A tryptophan on a helix, with an arginine beside it and hydrophobic strand residues nearby, is the landmark of this site on a DUF2750 domain-containing protein from Paraferrimonas. The binder is a nanobody. Every structure and binding effect here is a computer prediction, not a measurement.

Target sequence: MTADNRFKQTINAIKQAKQVWILVDEHGCVMLNSDDEDCVPVWSSQQDAQAFAVEEWQHCQAKAIKLSDWRSRWSRGLEQDDLAVVVHPDNDGMGVVVDAMEFDFELSKR

Starting nanobody: QVQLVESGGGLVQAEGSLRLSCLVSGDVSDLDNVGWYRQAPGKQREFVARILGEGFTVYADSVRGRFTISKDNSKKTLYLQMGSLQPEDTAVYYCRLLDDGDYWGQGTQVTVSS

Structure prediction before any mutation:
Amino acid sequence: MTADNRFKQTINAIKQAKQVWILVDEHGCVMLNSDDEDCVPVWSSQQDAQAFAVEEWQHCQAKAIKLSDWRSRWSRGLEQDDLAVVVHPDNDGMGVVVDAMEFDFELSKR
Amino acid sequence: QVQLVESGGGLVQAEGSLRLSCLVSGDVSDLDNVGWYRQAPGKQREFVARILGEGFTVYADSVRGRFTISKDNSKKTLYLQMGSLQPEDTAVYYCRLLDDGDYWGQGTQVTVSS
């Protein structure tokens, strides 16, 4: 499955479930770095998020954020913080990285 | 009109701790999208920490594990507990609120001596 195909499938699944999944630890939201850009990793399900939580992330928990809360709070905050979103990274590779407002726009499409 | 006022800055020794406060006044119901930034001399202003909806927190990598952001909605106050301070944490610290508008405080100086 290509990174672009995984991106589109994940976006659609998030919109259907009306939830965005992230990883958290005792210090808050987990972030990854891609080409000197800090990214919040997101998934469409608990299972996909937990599957990433191995090795150095083995103590992280998957948490759901309501899509409405993501769009009203997270999108604006991440944009202002210069934090990107990486969609469905896995152990084989980084997912597609998009700006926070580009991610928000994809979530708003019908 | 929304106003933000920082306090709690000062001079502290390396490895020390400091607690910053940001009092928010005006027509604000919730502190749901609030954060801290800092600007060191000769550098660009940088993100430090943010609280997002439902209390989720995000930290810049350089402070994660050392700083703790928190809020008290009843007091309309945002806090930054800073621990294990190092000289590179020396900066003016600003609080920021994203509501209908984008509001900044005046800043409070934190100086960490070696």

Numbering runs sequentially along each chain rather than by an antibody scheme. Mutations are always in the nanobody, and each mutant is built on and compared with the reference, the best design so far.

## Mutant 1

N to R at position 33 comes with G to A at position 101. N33, in CDR1, hydrogen-bonds to the backbone of target R73, while G101, in CDR3, grazes target R76. Predicted binding is reduced, and no reliable pose emerges. A new arginine may be repelled by these two target arginines.

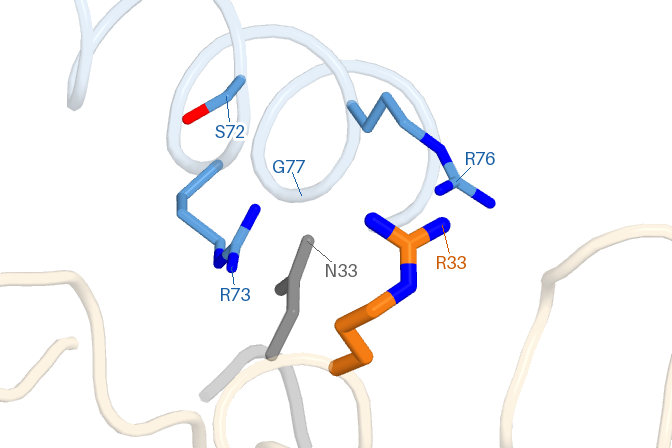
N to R at position 33, overlaid on the reference pose, with the old side chain gray, the new one orange, and target S72, R73, R76 and G77 blue. Throughout, dashed lines are the polar contacts of just the one model drawn; the description keeps to bonds found in a majority of the models.

## Mutant 2

The mutations are D to Q at position 32 and D to E at position 99. D32 forms a salt bridge with target R73, and the D99 backbone hydrogen-bonds to target R76. Computed binding goes down. The new contacts are uncertain, though losing a negative charge beside R73 could contribute.

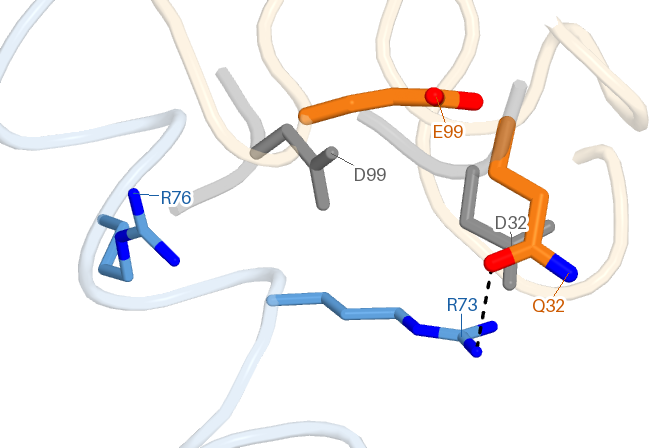
D to Q at position 32 and D to E at position 99, with target R73 and R76.

## Mutant 3

In CDR2, R to Y at position 50 joins F to Y at position 56. R50 lies against target G77 and pairs with D81, while F56 nestles among target I22, V24, K63, I65 and W74. The mutant is predicted to bind more weakly. It has no dependable pose, but giving up a salt bridge and burying a hydroxyl are both plausible costs.

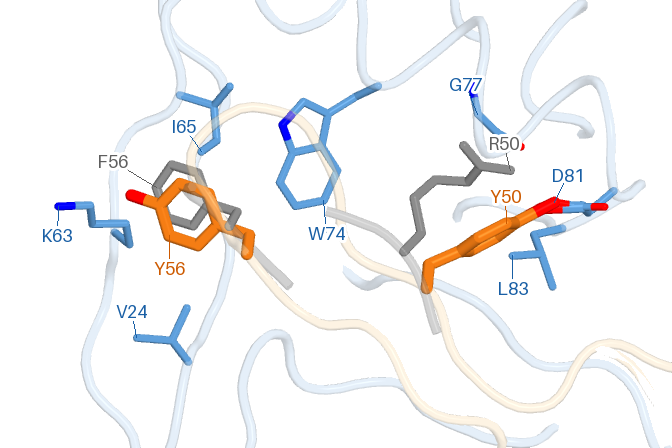
R to Y at position 50 and F to Y at position 56, with target V24, I65, W74 and D81.

## Mutant 4

G to Y at position 53 accompanies R to F at position 96. G53 only brushes target R73, whereas R96 rests on target Q80 and hydrogen-bonds to it. The pair is predicted to destabilize the complex, whose geometry is left unclear. Tyrosine may crowd the helix, and phenylalanine cannot supply arginine's hydrogen bond.

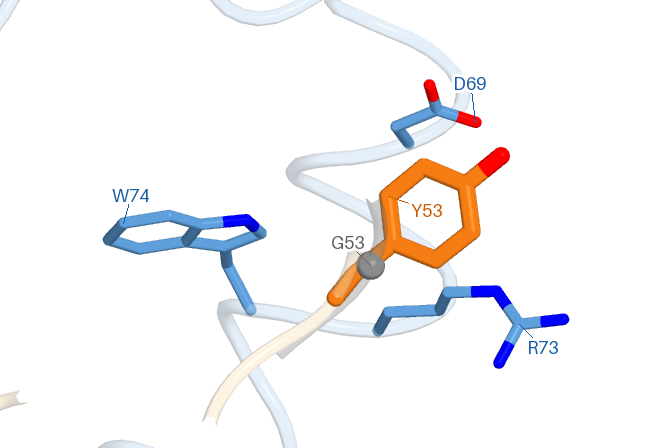
G to Y at position 53, with target D69, R73 and W74.

## Mutant 5

D to P at position 32 and R to W at position 50 replace the salt-bridge partners of target R73 and D81, respectively. Computed binding falls sharply, with no trustworthy pose. Losing both charge pairs is a possible cause, as are proline's rigidity and tryptophan's bulk.

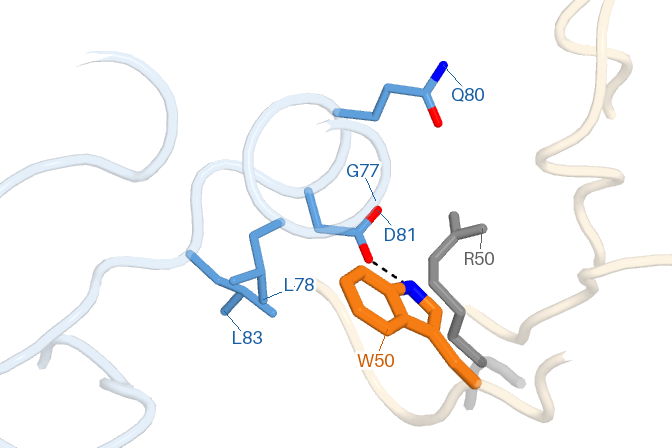
R to W at position 50, with target G77, L78, Q80, D81 and L83.

## Mutant 6

R to N at position 50 is paired with G to S at position 53. R50 contacts target G77 and D81, and G53 skims target R73. Predicted binding is greatly improved, and this mutant replaces the starting design as the reference.

N50 hydrogen-bonds to target D81, and S53 to target W74. Nanobody L52, F56 and V58 gain contacts with target G77, C29 and L83, respectively, although V58 leaves M31. Serine may anchor the loop where glycine leaves it flexible, but this comparison cannot separate the two mutations.

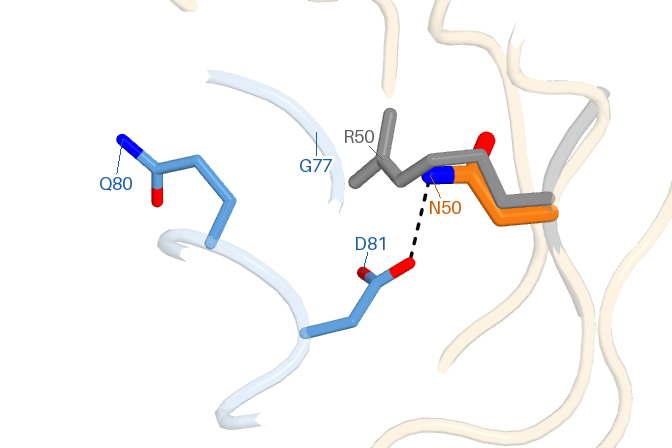
R to N at position 50, with target G77, Q80 and D81.

## Mutant 7

Next come L to F at position 52 and F to Q at position 56. L52 touches target W74, G77 and L78, and F56 occupies its hydrophobic patch, now including target C29. The mutant is predicted to bind far more weakly and cannot be placed reliably. Polar glutamine is probably a poor substitute for the ring at 56, while the effect at 52 is unresolved here.

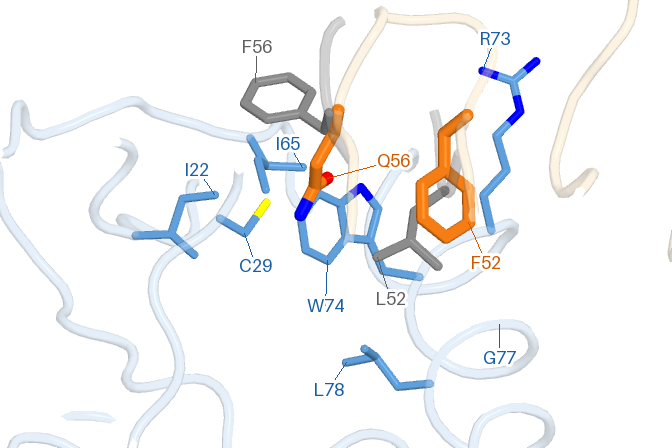
L to F at position 52 and F to Q at position 56, overlaid on the reference pose, with target I22, I65, R73 and W74.

## Mutant 8

F to L at position 56 comes with T to Y at position 57. F56 sits between the target's strands and W74, and T57 makes a backbone-to-backbone hydrogen bond with target C29. Predicted binding is strongly reduced. No pose is firm enough to interpret, but leucine may underfill the patch, or tyrosine may disturb the backbone pairing.

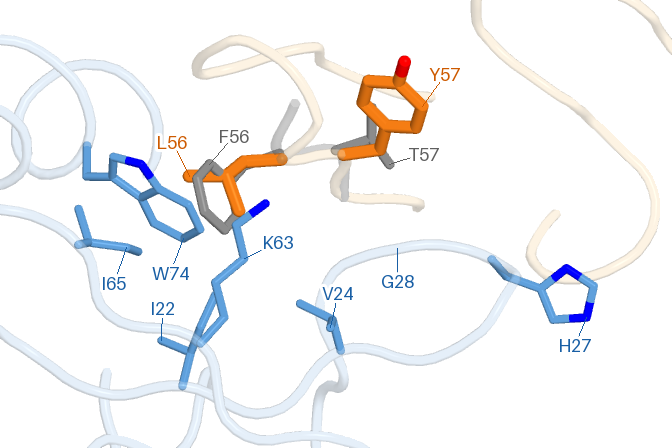
F to L at position 56 and T to Y at position 57, with target I22, V24, H27, I65 and W74.

## Mutant 9

This mutant carries D to W at position 30 and F to Y at position 56. D30 hardly reaches target R73, while F56 is surrounded by the patch beside target W74. Computed binding drops steeply, and the pose is uncertain. Every replacement of F56 so far accompanies a loss, which suggests a preference for phenylalanine, although none is made alone.

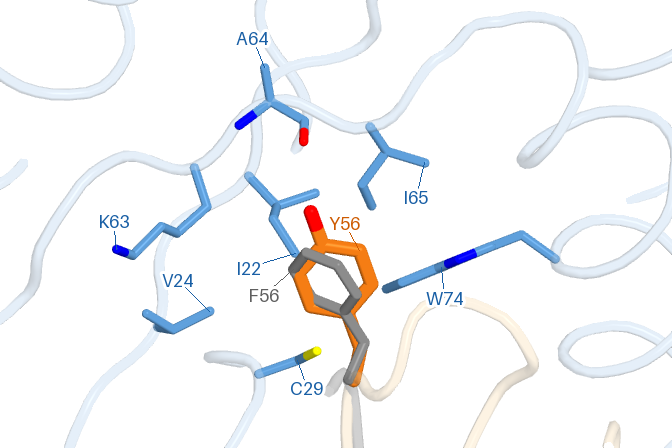
F to Y at position 56, overlaid on the reference pose, with target I22, V24, C29, I65 and W74.

## Mutant 10

S to G at position 53 is combined with T to S at position 57. S53 hydrogen-bonds to target W74, and T57 pairs with the backbone of target C29. Together they are predicted to destabilize the complex substantially.

S57 keeps the backbone bond, but G53 merely grazes target R73 and W74. Nanobody F56 loses target C29, and V58 regains target M31. This points toward serine mattering at 53, though threonine's strand-favoring branch could matter too.

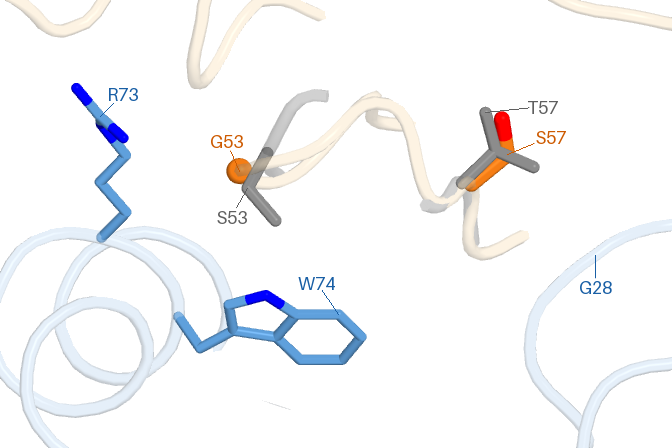
S to G at position 53 and T to S at position 57, with target G28, R73 and W74.

## Mutant 11

D to G at position 30 joins V to I at position 58. D30 is at the fringe of target R73, and V58 rests against target C29 and L83. Predicted binding is essentially unchanged, so the reference stays.

G30 makes no lasting contact, and I58 touches target C29 and M31. Elsewhere, nanobody Y37 settles against target D81, but F56 and L98 lose some packing, and nanobody D61 approaches the like-charged target D38. Gains and losses may cancel.

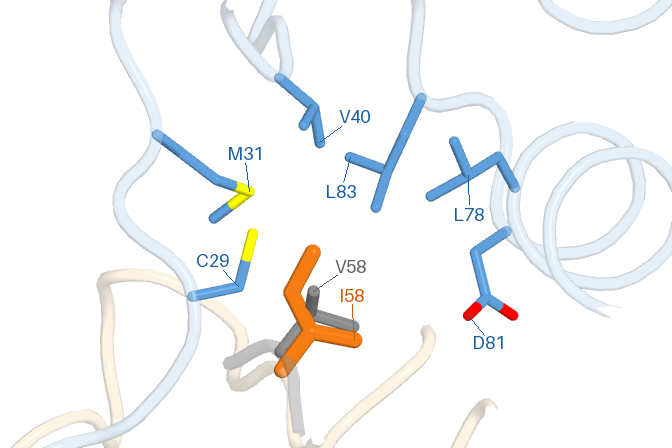
V to I at position 58, with target C29, M31, V40 and L83.

## Mutant 12

N to R at position 50 is tried with V to I at position 58. N50 hydrogen-bonds to target D81, and V58 contacts target C29 and L83. The mutant is predicted to bind much more tightly and becomes the reference.

R50 restores the salt bridge to target D81 and the contact with G77, while I58 reaches target C29, M31 and W74. Since I58 brings no net gain in mutant 11, arginine or the combination is probably responsible. That also suggests mutant 6 owes more to S53 than to N50.

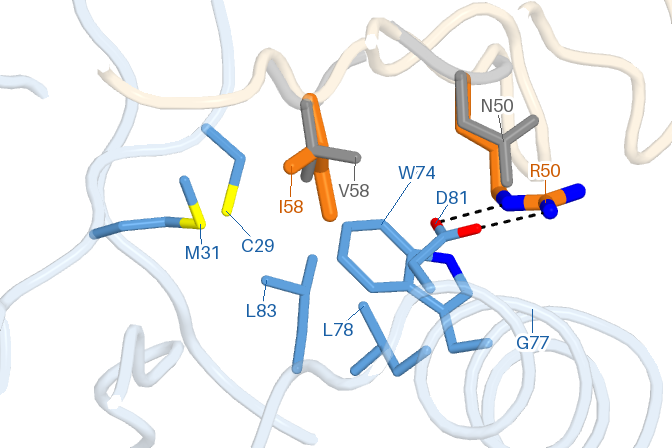
N to R at position 50 and V to I at position 58, with target C29, M31, W74, G77 and D81.

## Mutant 13

L to F at position 52 is made alone. In this reference, L52 leans on target W74. Computed binding goes up, and F52 is carried forward.

The ring spans target R73 and W74, plausibly offering a broader, flatter surface to both. Nanobody S53 loses its bond to target W74 and its contact with D69, while nanobody R64 and G101 gain hydrogen bonds to target H27 and R76, respectively. In hindsight, glutamine at 56 is the likelier problem in mutant 7.

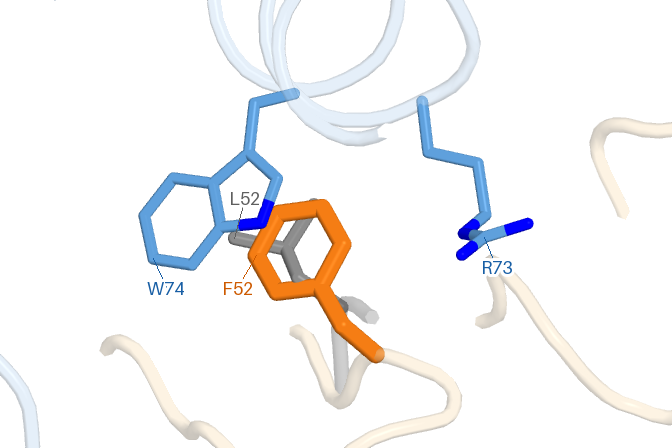
L to F at position 52, with target R73 and W74.

## Mutant 14

S to R at position 53 accompanies T to N at position 57. S53 now hydrogen-bonds to target R73, and T57 still pairs with target C29. Predicted binding is greatly reduced.

N57 preserves the backbone bond, but R53 presses a positive charge against target R73. Nanobody F56 also loses target I22 and I65, so repulsion may be shifting the loop.

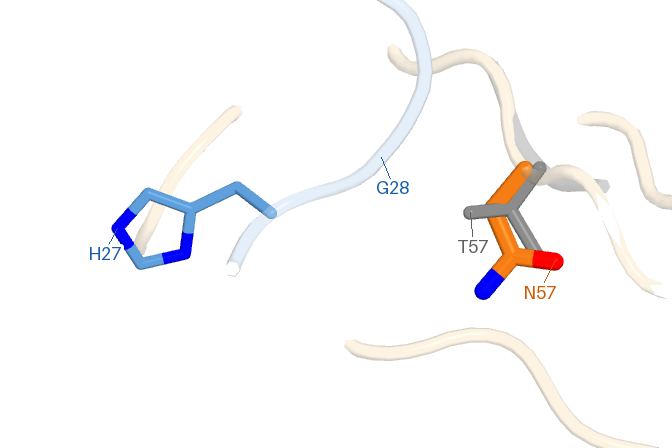
T to N at position 57, with target H27 and G28.

## Mutant 15

F to V at position 52 comes with S to A at position 53. F52 covers target R73 and W74, and S53 hydrogen-bonds to that same arginine. This mutant is predicted to bind more weakly.

V52 still touches both residues, but A53 scarcely meets R73, and nanobody F56 loses target V24. The smaller surface, the missing hydroxyl or both could explain it.

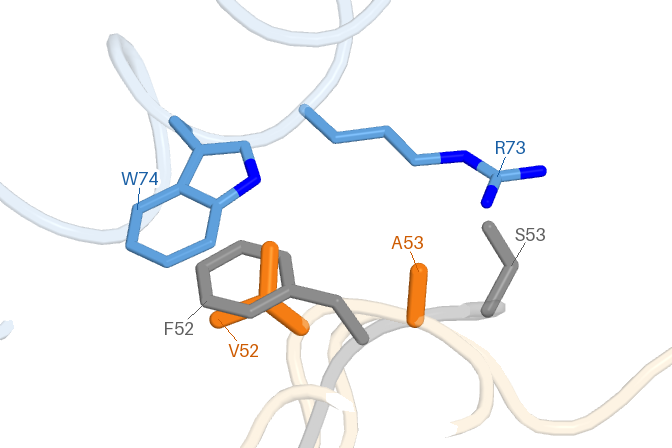
F to V at position 52 and S to A at position 53, with target R73 and W74.

## Mutant 16

D to G at position 32 is paired with G to L at position 101. D32 by now only brushes target R73, and the G101 backbone hydrogen-bonds to target R76. Computed binding holds about level, and the reference is kept.

G32 remains marginal, and L101 has no steady contact. The hydrogen bond to target Q80 passes from nanobody R96 to R50. Both mutated positions appear peripheral in this background.

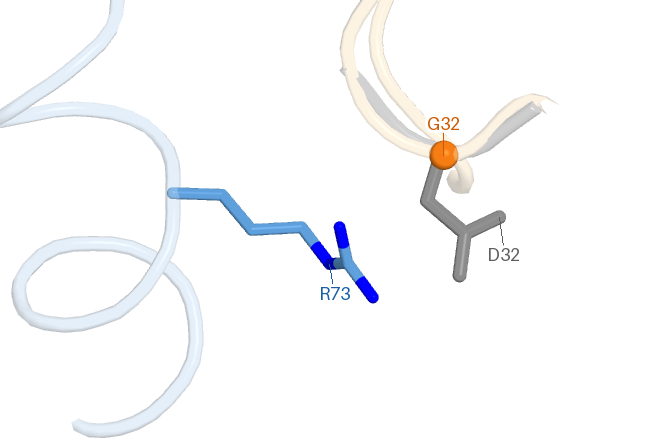
D to G at position 32, with target R73.

## What the predictions favor

Mutant 13 is the best design overall, with a confidently modelled interface and far better predicted binding than the start. Its net mutations, all in CDR2, are L to F at position 52, G to S at position 53 and V to I at position 58.

Final nanobody: QVQLVESGGGLVQAEGSLRLSCLVSGDVSDLDNVGWYRQAPGKQREFVARIFSEGFTIYADSVRGRFTISKDNSKKTLYLQMGSLQPEDTAVYYCRLLDDGDYWGQGTQVTVSS

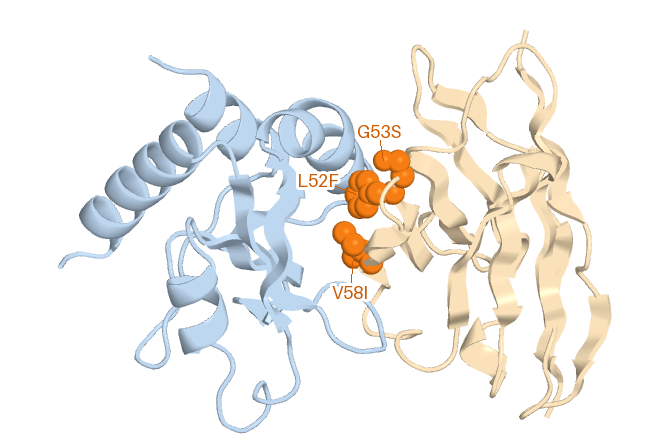
The final complex, with the target pale blue, the nanobody pale orange and the side chains that differ from the start as orange spheres.

The predictions favor a CDR2 fitted around target W74: phenylalanine at 56 in the hydrophobic patch, an aromatic ring at 52, a small hydrogen-bonding serine at 53, and isoleucine at 58 together with an arginine at 50 that pairs with target D81. Only the gain at 52 is isolated by a single mutation. Position 57 bonds through its backbone, yet no mutant replacing its threonine holds up.

Around this core, nanobody Y37 and F47 meet target D81, Y59 and R64 hold the target loop around H27, and CDR3 covers target R76 and Q80. Positions 30, 32 and 101 look tolerant where their contacts are light. The predictions argue against positive charge beside target R73, polar or smaller residues at 56, aromatics at 50, and removing the hydroxyl at 53.